Editing a minibinder against the ATP synthase delta subunit

The surface this binder covers is a mostly helical stretch of the F0F1 ATP synthase subunit delta from Zoogloeaceae, where nonpolar side chains lie among charged and polar ones. All structures and binding changes described here come from computation rather than laboratory measurement.

The target sequence is: MAENVTIARPYADAAFELARGAGALGPWSEALDRLAALAADSTMRACISDPKLTAGQLVQLVLDVAGTLSAEQQNFVRVLVDNERLQVLPEIRDLFVALKNEHEGVLEAEIASAFPSTMQR

The starting binder, 88 residues long, is: SPSKFSSFLYKIAFRILLKQVHKLSPAQLLQMLKNVVKRYKDVRLTEEEAEAAEKILEDAEEREKKGELDPEEIKQVIQEVAEIFENN

The two are predicted to dock like this:
């Protein structure tokens, strides 16, 4: 649990910076929702831990089932597979959502302070 | 080998999708099912079987847009498409 969150944090930070830089926080959050659900699935977890599956085969399975993913999101999956970190996708998703929520809360505060007329009398 | 594993992957994909019924929305599941069909139709299906699978997906997509696709119905759609792949 705590170890998985520690392992997941740099990946969540990297995904967040890619998503923020591309203006794609929503699409990344949606992709991570699907990826985390897949990583939690017992059939997928068996594939993740199967020593007979190559990294390429595991990447192919994830990309085939996850639905539409951008090129950057596909590369993110490949990095996780190469580093044997698919199993922490649920923690990556949770950390990403927390970063996204914090970012959006800061923006809402800045908008409210910049537009006094939105505080209607 | 990659080709032997690829011929097995679609079965794993359908099993995973069926287990996500009630965990993901029917719209999400339909998107994922469409991707699986697109990925595997040319490898596993005849032209006639691919057209049948695509017709099922088109009908399901139309129902989803009308808000008429519930979890039991998306489950049936997934099963119908999977049967096309199994019976070739």
């Amino acid at each position: 649990m705590a170890e998985n969150v520690t392992i997941a944090r740099p990946y969540a930070d990297a995904a967040f910076e890619l998503a923020r830089g591309a203006g794609a926080l929503g699409p990344w959050s949606e992709a991570l929702d699907r990826l985390a659900a897949l990583a939690a699935d017992s059939t997928m977890r068996a594939c993740i831990s199967d020593p007979k599956l190559t990294a390429g085969q595991l990447v192919q399975l994830v990309l085939d089932v996850a639905g539409t993913l951008s090129a950057e999101q596909q590369n993110f999956v490949r990095v996780l597979v190469d580093n044997e970190r698919l199993q922490v996708l649920p923690e990556i998703r949770d950390l990403f959502v927390a970063l996204k929520n914090e970012h959006e809360g800061v923006l809402e505060a800045e908008i409210a302070s910049a537009f006094p007329s939105t505080m209607q009398r | 080998s990659p080709s032997k594993f690829s011929s097995f992957l679609y079965k794993i994909a359908f099993r995973i999708l069926l287990k996500q019924v009630h965990k993901l929305s029917p719209a999400q599941l339909l998107q994922m099912l469409k991707n699986v069909v697109k990925r595997y139709k040319d490898v596993r299906l005849t032209e006639e079987e691919a057209e049948a699978a695509e017709k099922i997906l088109e009908d399901a997509e139309e129902r989803e847009k009308k808000g008429e696709l519930d979890p039991e119905e998306i489950k049936q759609v997934i099963q119908e498409v999977a049967e096309i792949f199994e019976n070739n």

Each step edits the best design so far, called the incumbent, and is judged against it. The starting design is the first incumbent, and it has no reliably predicted position on the target.

The first step is I16R/L17R, in the binder's first helix, where neither Ile16 nor Leu17 has contacts that can be assigned. With these edits, the binder is predicted to bind less strongly. The variant also lacks a dependable pose, so contacts cannot explain the loss, though neighboring positive charges may be a poor substitute for nonpolar surface.

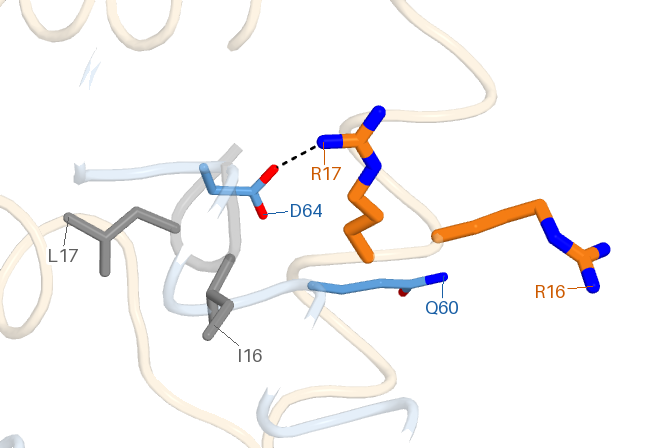
I16R/L17R is shown with target Gln60 and Asp64, with old side chains in gray, new ones in orange and target residues in blue. Here and below, any dashes link polar atoms that lie close in one sampled model; the text goes by what most predictions agree on, which may be fewer bonds.

S6N/L17I changes Ser6 and Leu17 in the same helix, again with no known partners. With this pair, predicted binding comes out about equal to the incumbent's. Asn6 grazes target Gln57 and Ile17 rests against target Val65, but these contacts bring no clear gain, and the edits are dropped.

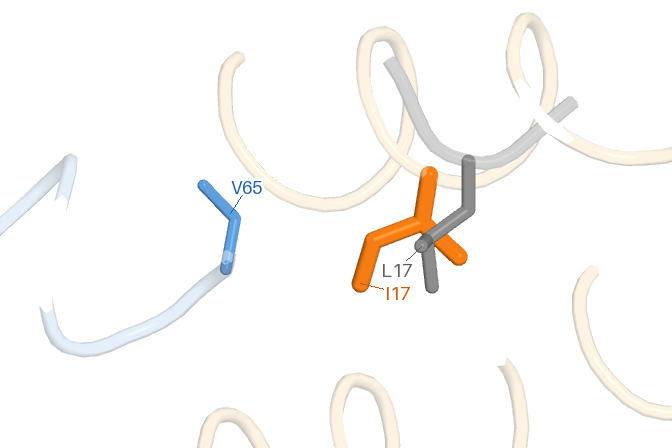
L17I is shown with target Val65.

R15K exchanges one positive side chain for another at Arg15, whose contacts are likewise unknown. When it is applied, binding should persist about unchanged. The pose remains uncertain, and the starting design stays.

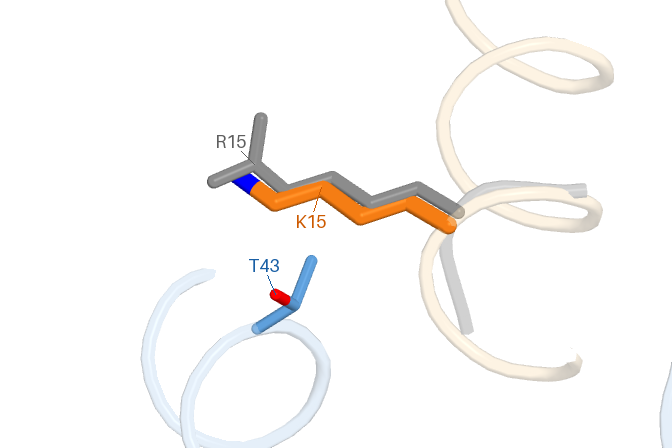
R15K is shown with target Thr43.

K19T shortens Lys19, a first-helix residue with no established partner, and removes its charge. The variant shows essentially unchanged predicted binding. With no trustworthy pose, this says little about what the position could contribute.

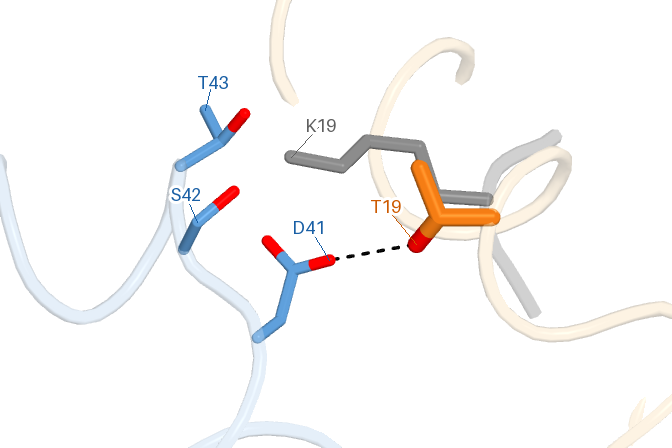
K19T is shown with target Asp41, Ser42 and Thr43.

Q79E puts a negative charge in the fourth helix, where Gln79 has no assignable contact. The edited binder is likely on par with the incumbent. It still finds no definite placement, and the edit is set aside.

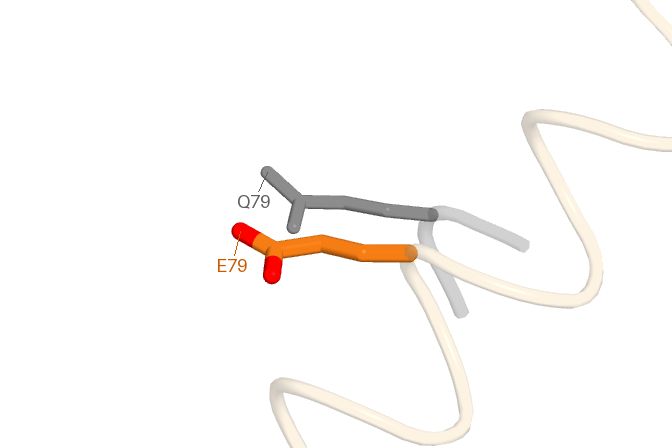
Q79E is shown, with no target residue close enough to draw.

F5Y/Q31D adds a hydroxyl to Phe5 in the first helix and swaps Gln31 in the second for a shorter acid. Neither old residue has known contacts. This variant is predicted to bind the target better, and it becomes the incumbent. A defined pose now appears: Tyr5 lies against target Leu53 and Gln57, while Asp31 sits on target Gly67 and hydrogen bonds to Thr68, including its backbone. A carboxylate is a good acceptor for the donors of an exposed loop, which may help fix the pose, but the two edits share the credit.

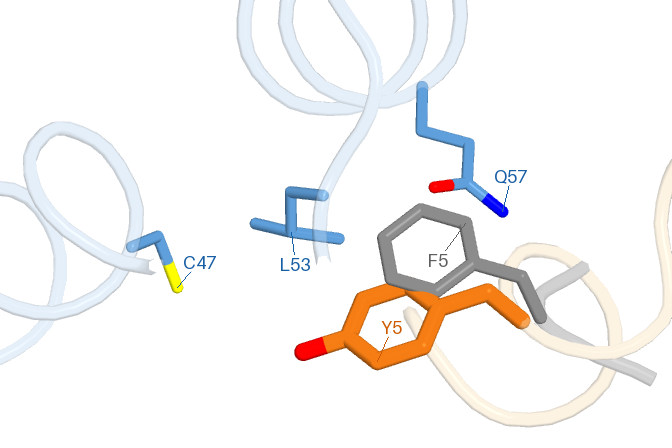
F5Y is shown with target Cys47, Leu53 and Gln57.

A13W/I16N returns to the first helix, where Ala13 just reaches target Val65 and Ile16 nestles against target Asp41, Thr43 and Met44. If these edits are made, the binder is expected to bind far less strongly. The defined pose disappears. Tryptophan may be too bulky, asparagine may be too polar, or both.

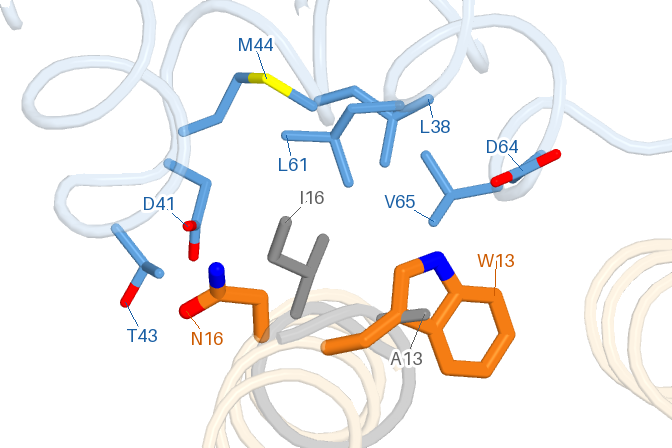
A13W/I16N is shown with target residues including Asp41, Thr43, Met44 and Val65.

A13Q changes only Ala13, with its light touch on target Val65. With it, predicted binding comes out weaker than for the incumbent. Again no reliable pose is found, which suggests that a residue can matter by being small even when it makes little contact.

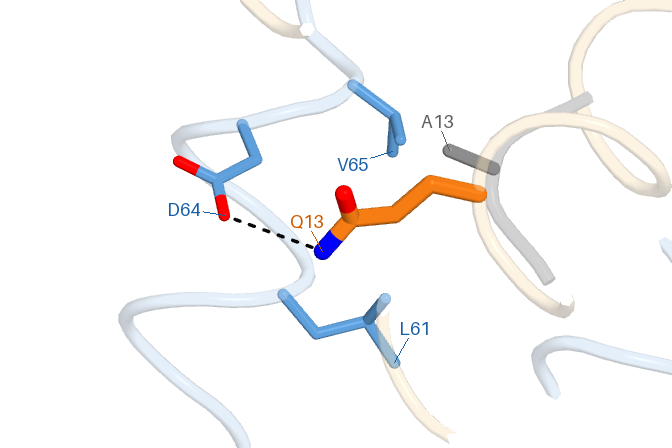
A13Q is shown with target Leu61, Asp64 and Val65.

E51A/V81I alters Glu51 in the third helix and Val81 in the fourth, neither of which touches the target consistently. When the pair is applied, binding should stay about the same. The new residues make no lasting contact either, and they are not kept.

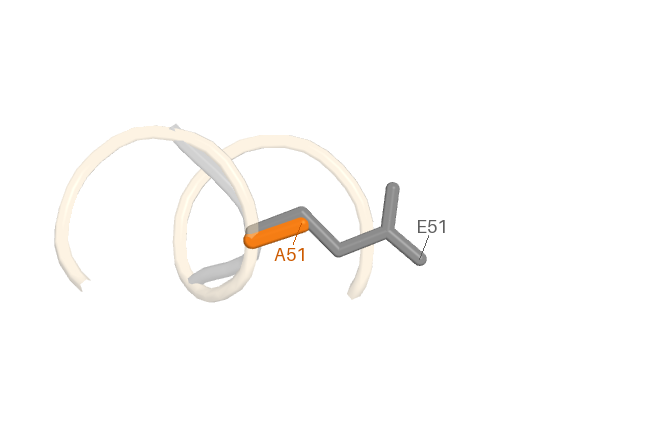
E51A is shown, with no target residue within drawing range.

D31Y/N35Y places aromatic rings in the second helix. Asp31 hydrogen bonds to target Thr68, Asn35 to the backbone of target Leu63 and Asp64, and both lean on Gly67. The variant shows reduced predicted binding, and its pose becomes uncertain. Tyrosines probably cannot reproduce the close hydrogen bonds of these short side chains, though the effects of the two edits cannot be separated.

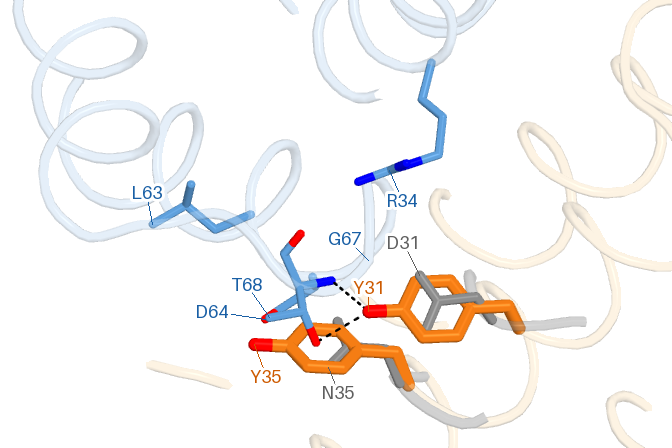
D31Y/N35Y is shown with target Arg34, Leu63, Asp64, Gly67 and Thr68.

I12F/A13S enlarges Ile12, which packs against target Cys47 and Leu61, and adds a hydroxyl to Ala13 beside target Val65. The result is likely a poorer binder than the incumbent. Phe12 keeps Cys47 but loses Leu61, Ser13 only skims target Leu61, Asp64 and Val65, and binder Ser3 loses a hydrogen bond to target Gln57. The flat ring may fit less well than a branched chain, or the hydroxyl may be unwelcome.

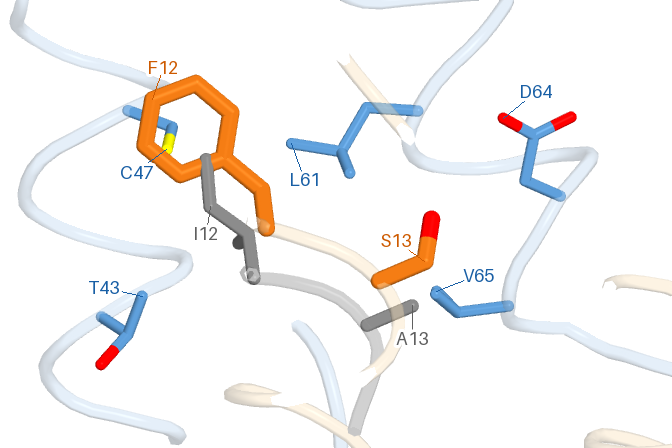
I12F/A13S is shown with target Thr43, Cys47, Leu61, Asp64 and Val65.

L9F/I16G enlarges Leu9, which rests on target Leu61, and removes the Ile16 side chain from target Asp41, Thr43 and Met44. This variant is predicted to bind worse, and it has no dependable pose. Glycine gives up packing and tends to destabilize helices, but the ring at position 9 could also be responsible.

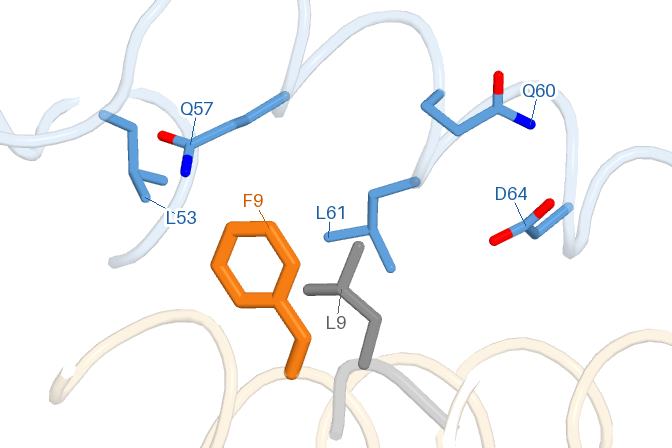
L9F is shown with target Leu53, Gln57, Gln60, Leu61 and Asp64.

Q20M replaces Gln20, a first-helix residue that hydrogen bonds to target Asp41. If this edit is made, the binder is predicted to bind far more strongly, and the variant takes over as incumbent. Met20 packs against target Ala37, Leu38 and Asp41. Binder Arg39 gains contact with target Leu63, while Ser3 loses its bond to target Gln57. Covering nonpolar surface with a flexible, nonpolar side chain is probably worth more here than a hydrogen bond that water could also supply.

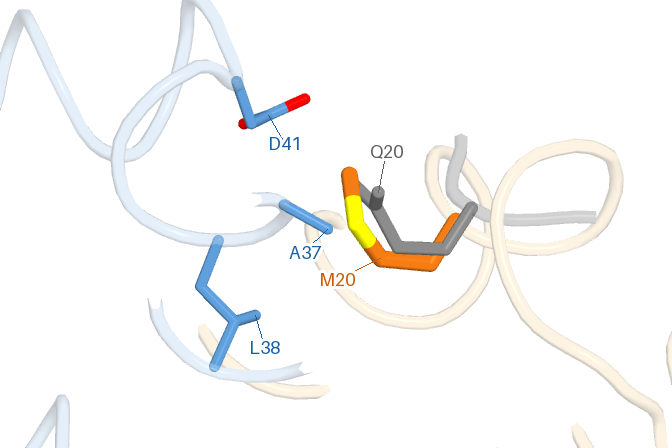
Q20M is shown with target Ala37, Leu38 and Asp41.

Y5L/R15S edits two first-helix residues with only glancing contacts in this incumbent, Tyr5 with target Gln57 and Arg15 with target Thr43. With the pair, computed binding comes out weaker. Leu5 actually packs against target Leu53 and Gln57, and Ser15 still brushes Thr43, so the contacts do not account for the decline.

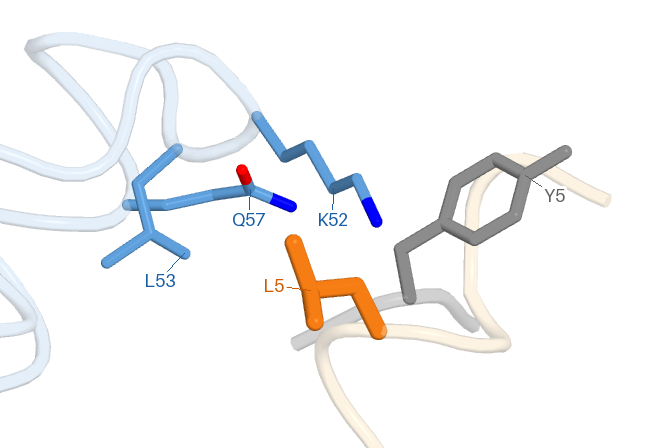
Y5L is shown with target Lys52, Leu53 and Gln57.

M32R introduces a charge at Met32, which reaches from the second helix to target Arg34, Leu38, Val65 and Gly67. When it is applied, binding should weaken sharply. Arg32 hydrogen bonds to the backbone of target Val65 and Ala66, but it loses Leu38 and lies close to the like charge of Arg34. The first helix also changes partners: binder Ile16 and Leu17 gain target Val65, while Ile16 loses Met44, Lys19 loses packing on Asp41, and Met20 loses Ala37. Repulsion and disturbed packing plausibly outweigh the new bonds.

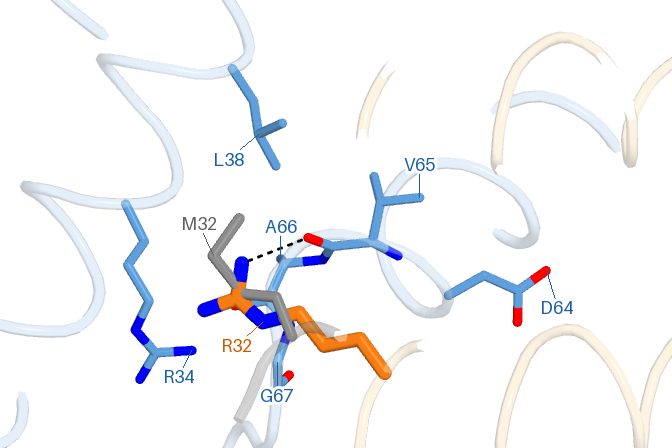
M32R is shown with target residues including Arg34, Leu38, Val65 and Ala66.

A13Q is now tried in the incumbent carrying Met20, where Ala13 lightly touches target Leu61 and Val65. The variant shows greatly reduced predicted binding. Gln13 packs against both and hydrogen bonds to the Leu61 backbone, yet binder Met20 loses target Leu38, Asn35 loses Gly67, and Arg39 loses Leu63. The longer side chain seems to act as a wedge, making its own contacts at the expense of others.

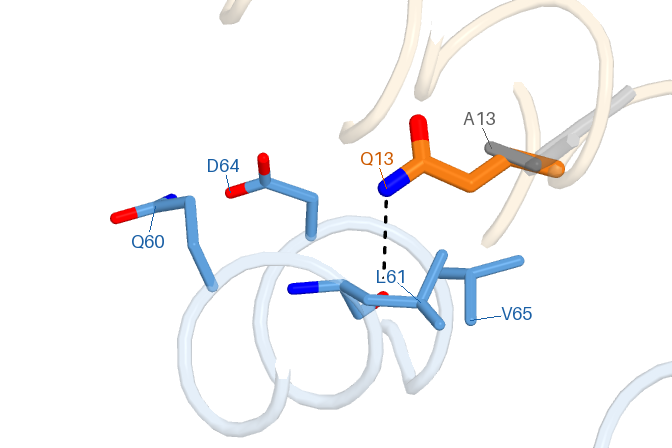
A13Q is shown with target Gln60, Leu61, Asp64 and Val65.

Q28N/L29V shortens two second-helix residues. Gln28 hydrogen bonds to target Glu30 and lies against Arg34, while Leu29 has no persistent target contact. The result is likely a better binder than the incumbent, and it is carried forward. Asn28 keeps Arg34 but gives up the Glu30 bond, and Val29 remains out of contact. Binder Leu9 gains target Gln60, and Asp31 loses packing on target Thr68 while keeping its hydrogen bonds. A small change in seating may be involved, but the contacts offer no clear explanation.

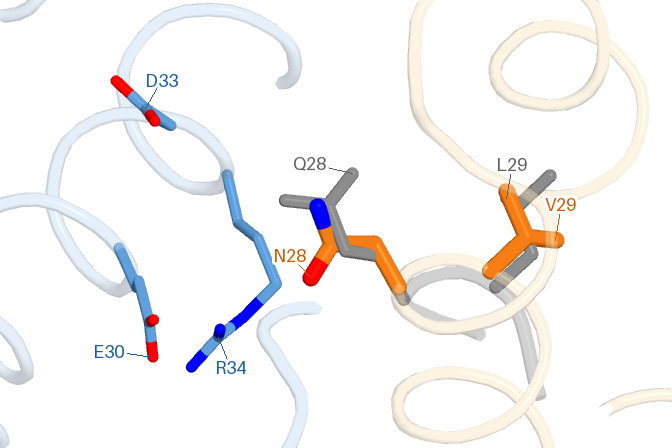
Q28N/L29V is shown with target Glu30, Asp33 and Arg34.

That variant is the best design overall. It carries F5Y/Q20M/Q28N/L29V/Q31D, has a confidently modelled interface, and is predicted to bind far better than the start.

The final sequence is: SPSKYSSFLYKIAFRILLKMVHKLSPANVLDMLKNVVKRYKDVRLTEEEAEAAEKILEDAEEREKKGELDPEEIKQVIQEVAEIFENN

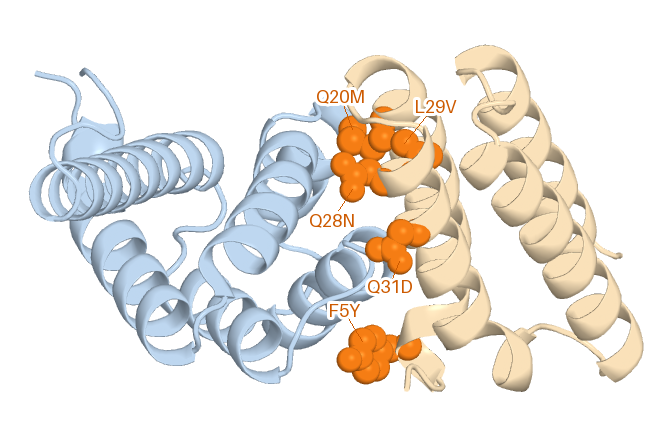
The final complex is shown with the target in pale blue, the binder in pale orange and side chains that differ from the start as orange spheres.

For this target, the predictions favor a nonpolar center supplied by the binder's first two helices. Binder Ile12 and Ile16 together cover target Thr43, Met44, Cys47 and Leu61. Met20 covers Ala37 and Leu38, and is the clearest single gain. Met32 spans Leu38 and Val65, with Val36 also on Val65. Tyr5 and Leu9 extend the interface toward target Gln60, while Leu24 and Asn28 meet target Arg34.

Around that center, the favored designs match polar groups to the target. Binder Asp31 and Asn35 offer short side chains to the backbone between target Leu63 and Thr68. Lys19 forms a salt bridge with target Asp41, and Arg39 and Tyr40 engage target Asp64, although these pairings are not tested individually in the final pose.

The predictions argue most clearly against enlarging Ala13 or placing a positive charge at position 32, beside target Arg34. On the less direct evidence of paired edits, they also disfavor aromatic rings at positions 9, 12, 31 and 35, and a polar residue or glycine at position 16. They favor keeping the existing packing intact over adding a hydrogen bond that disturbs it.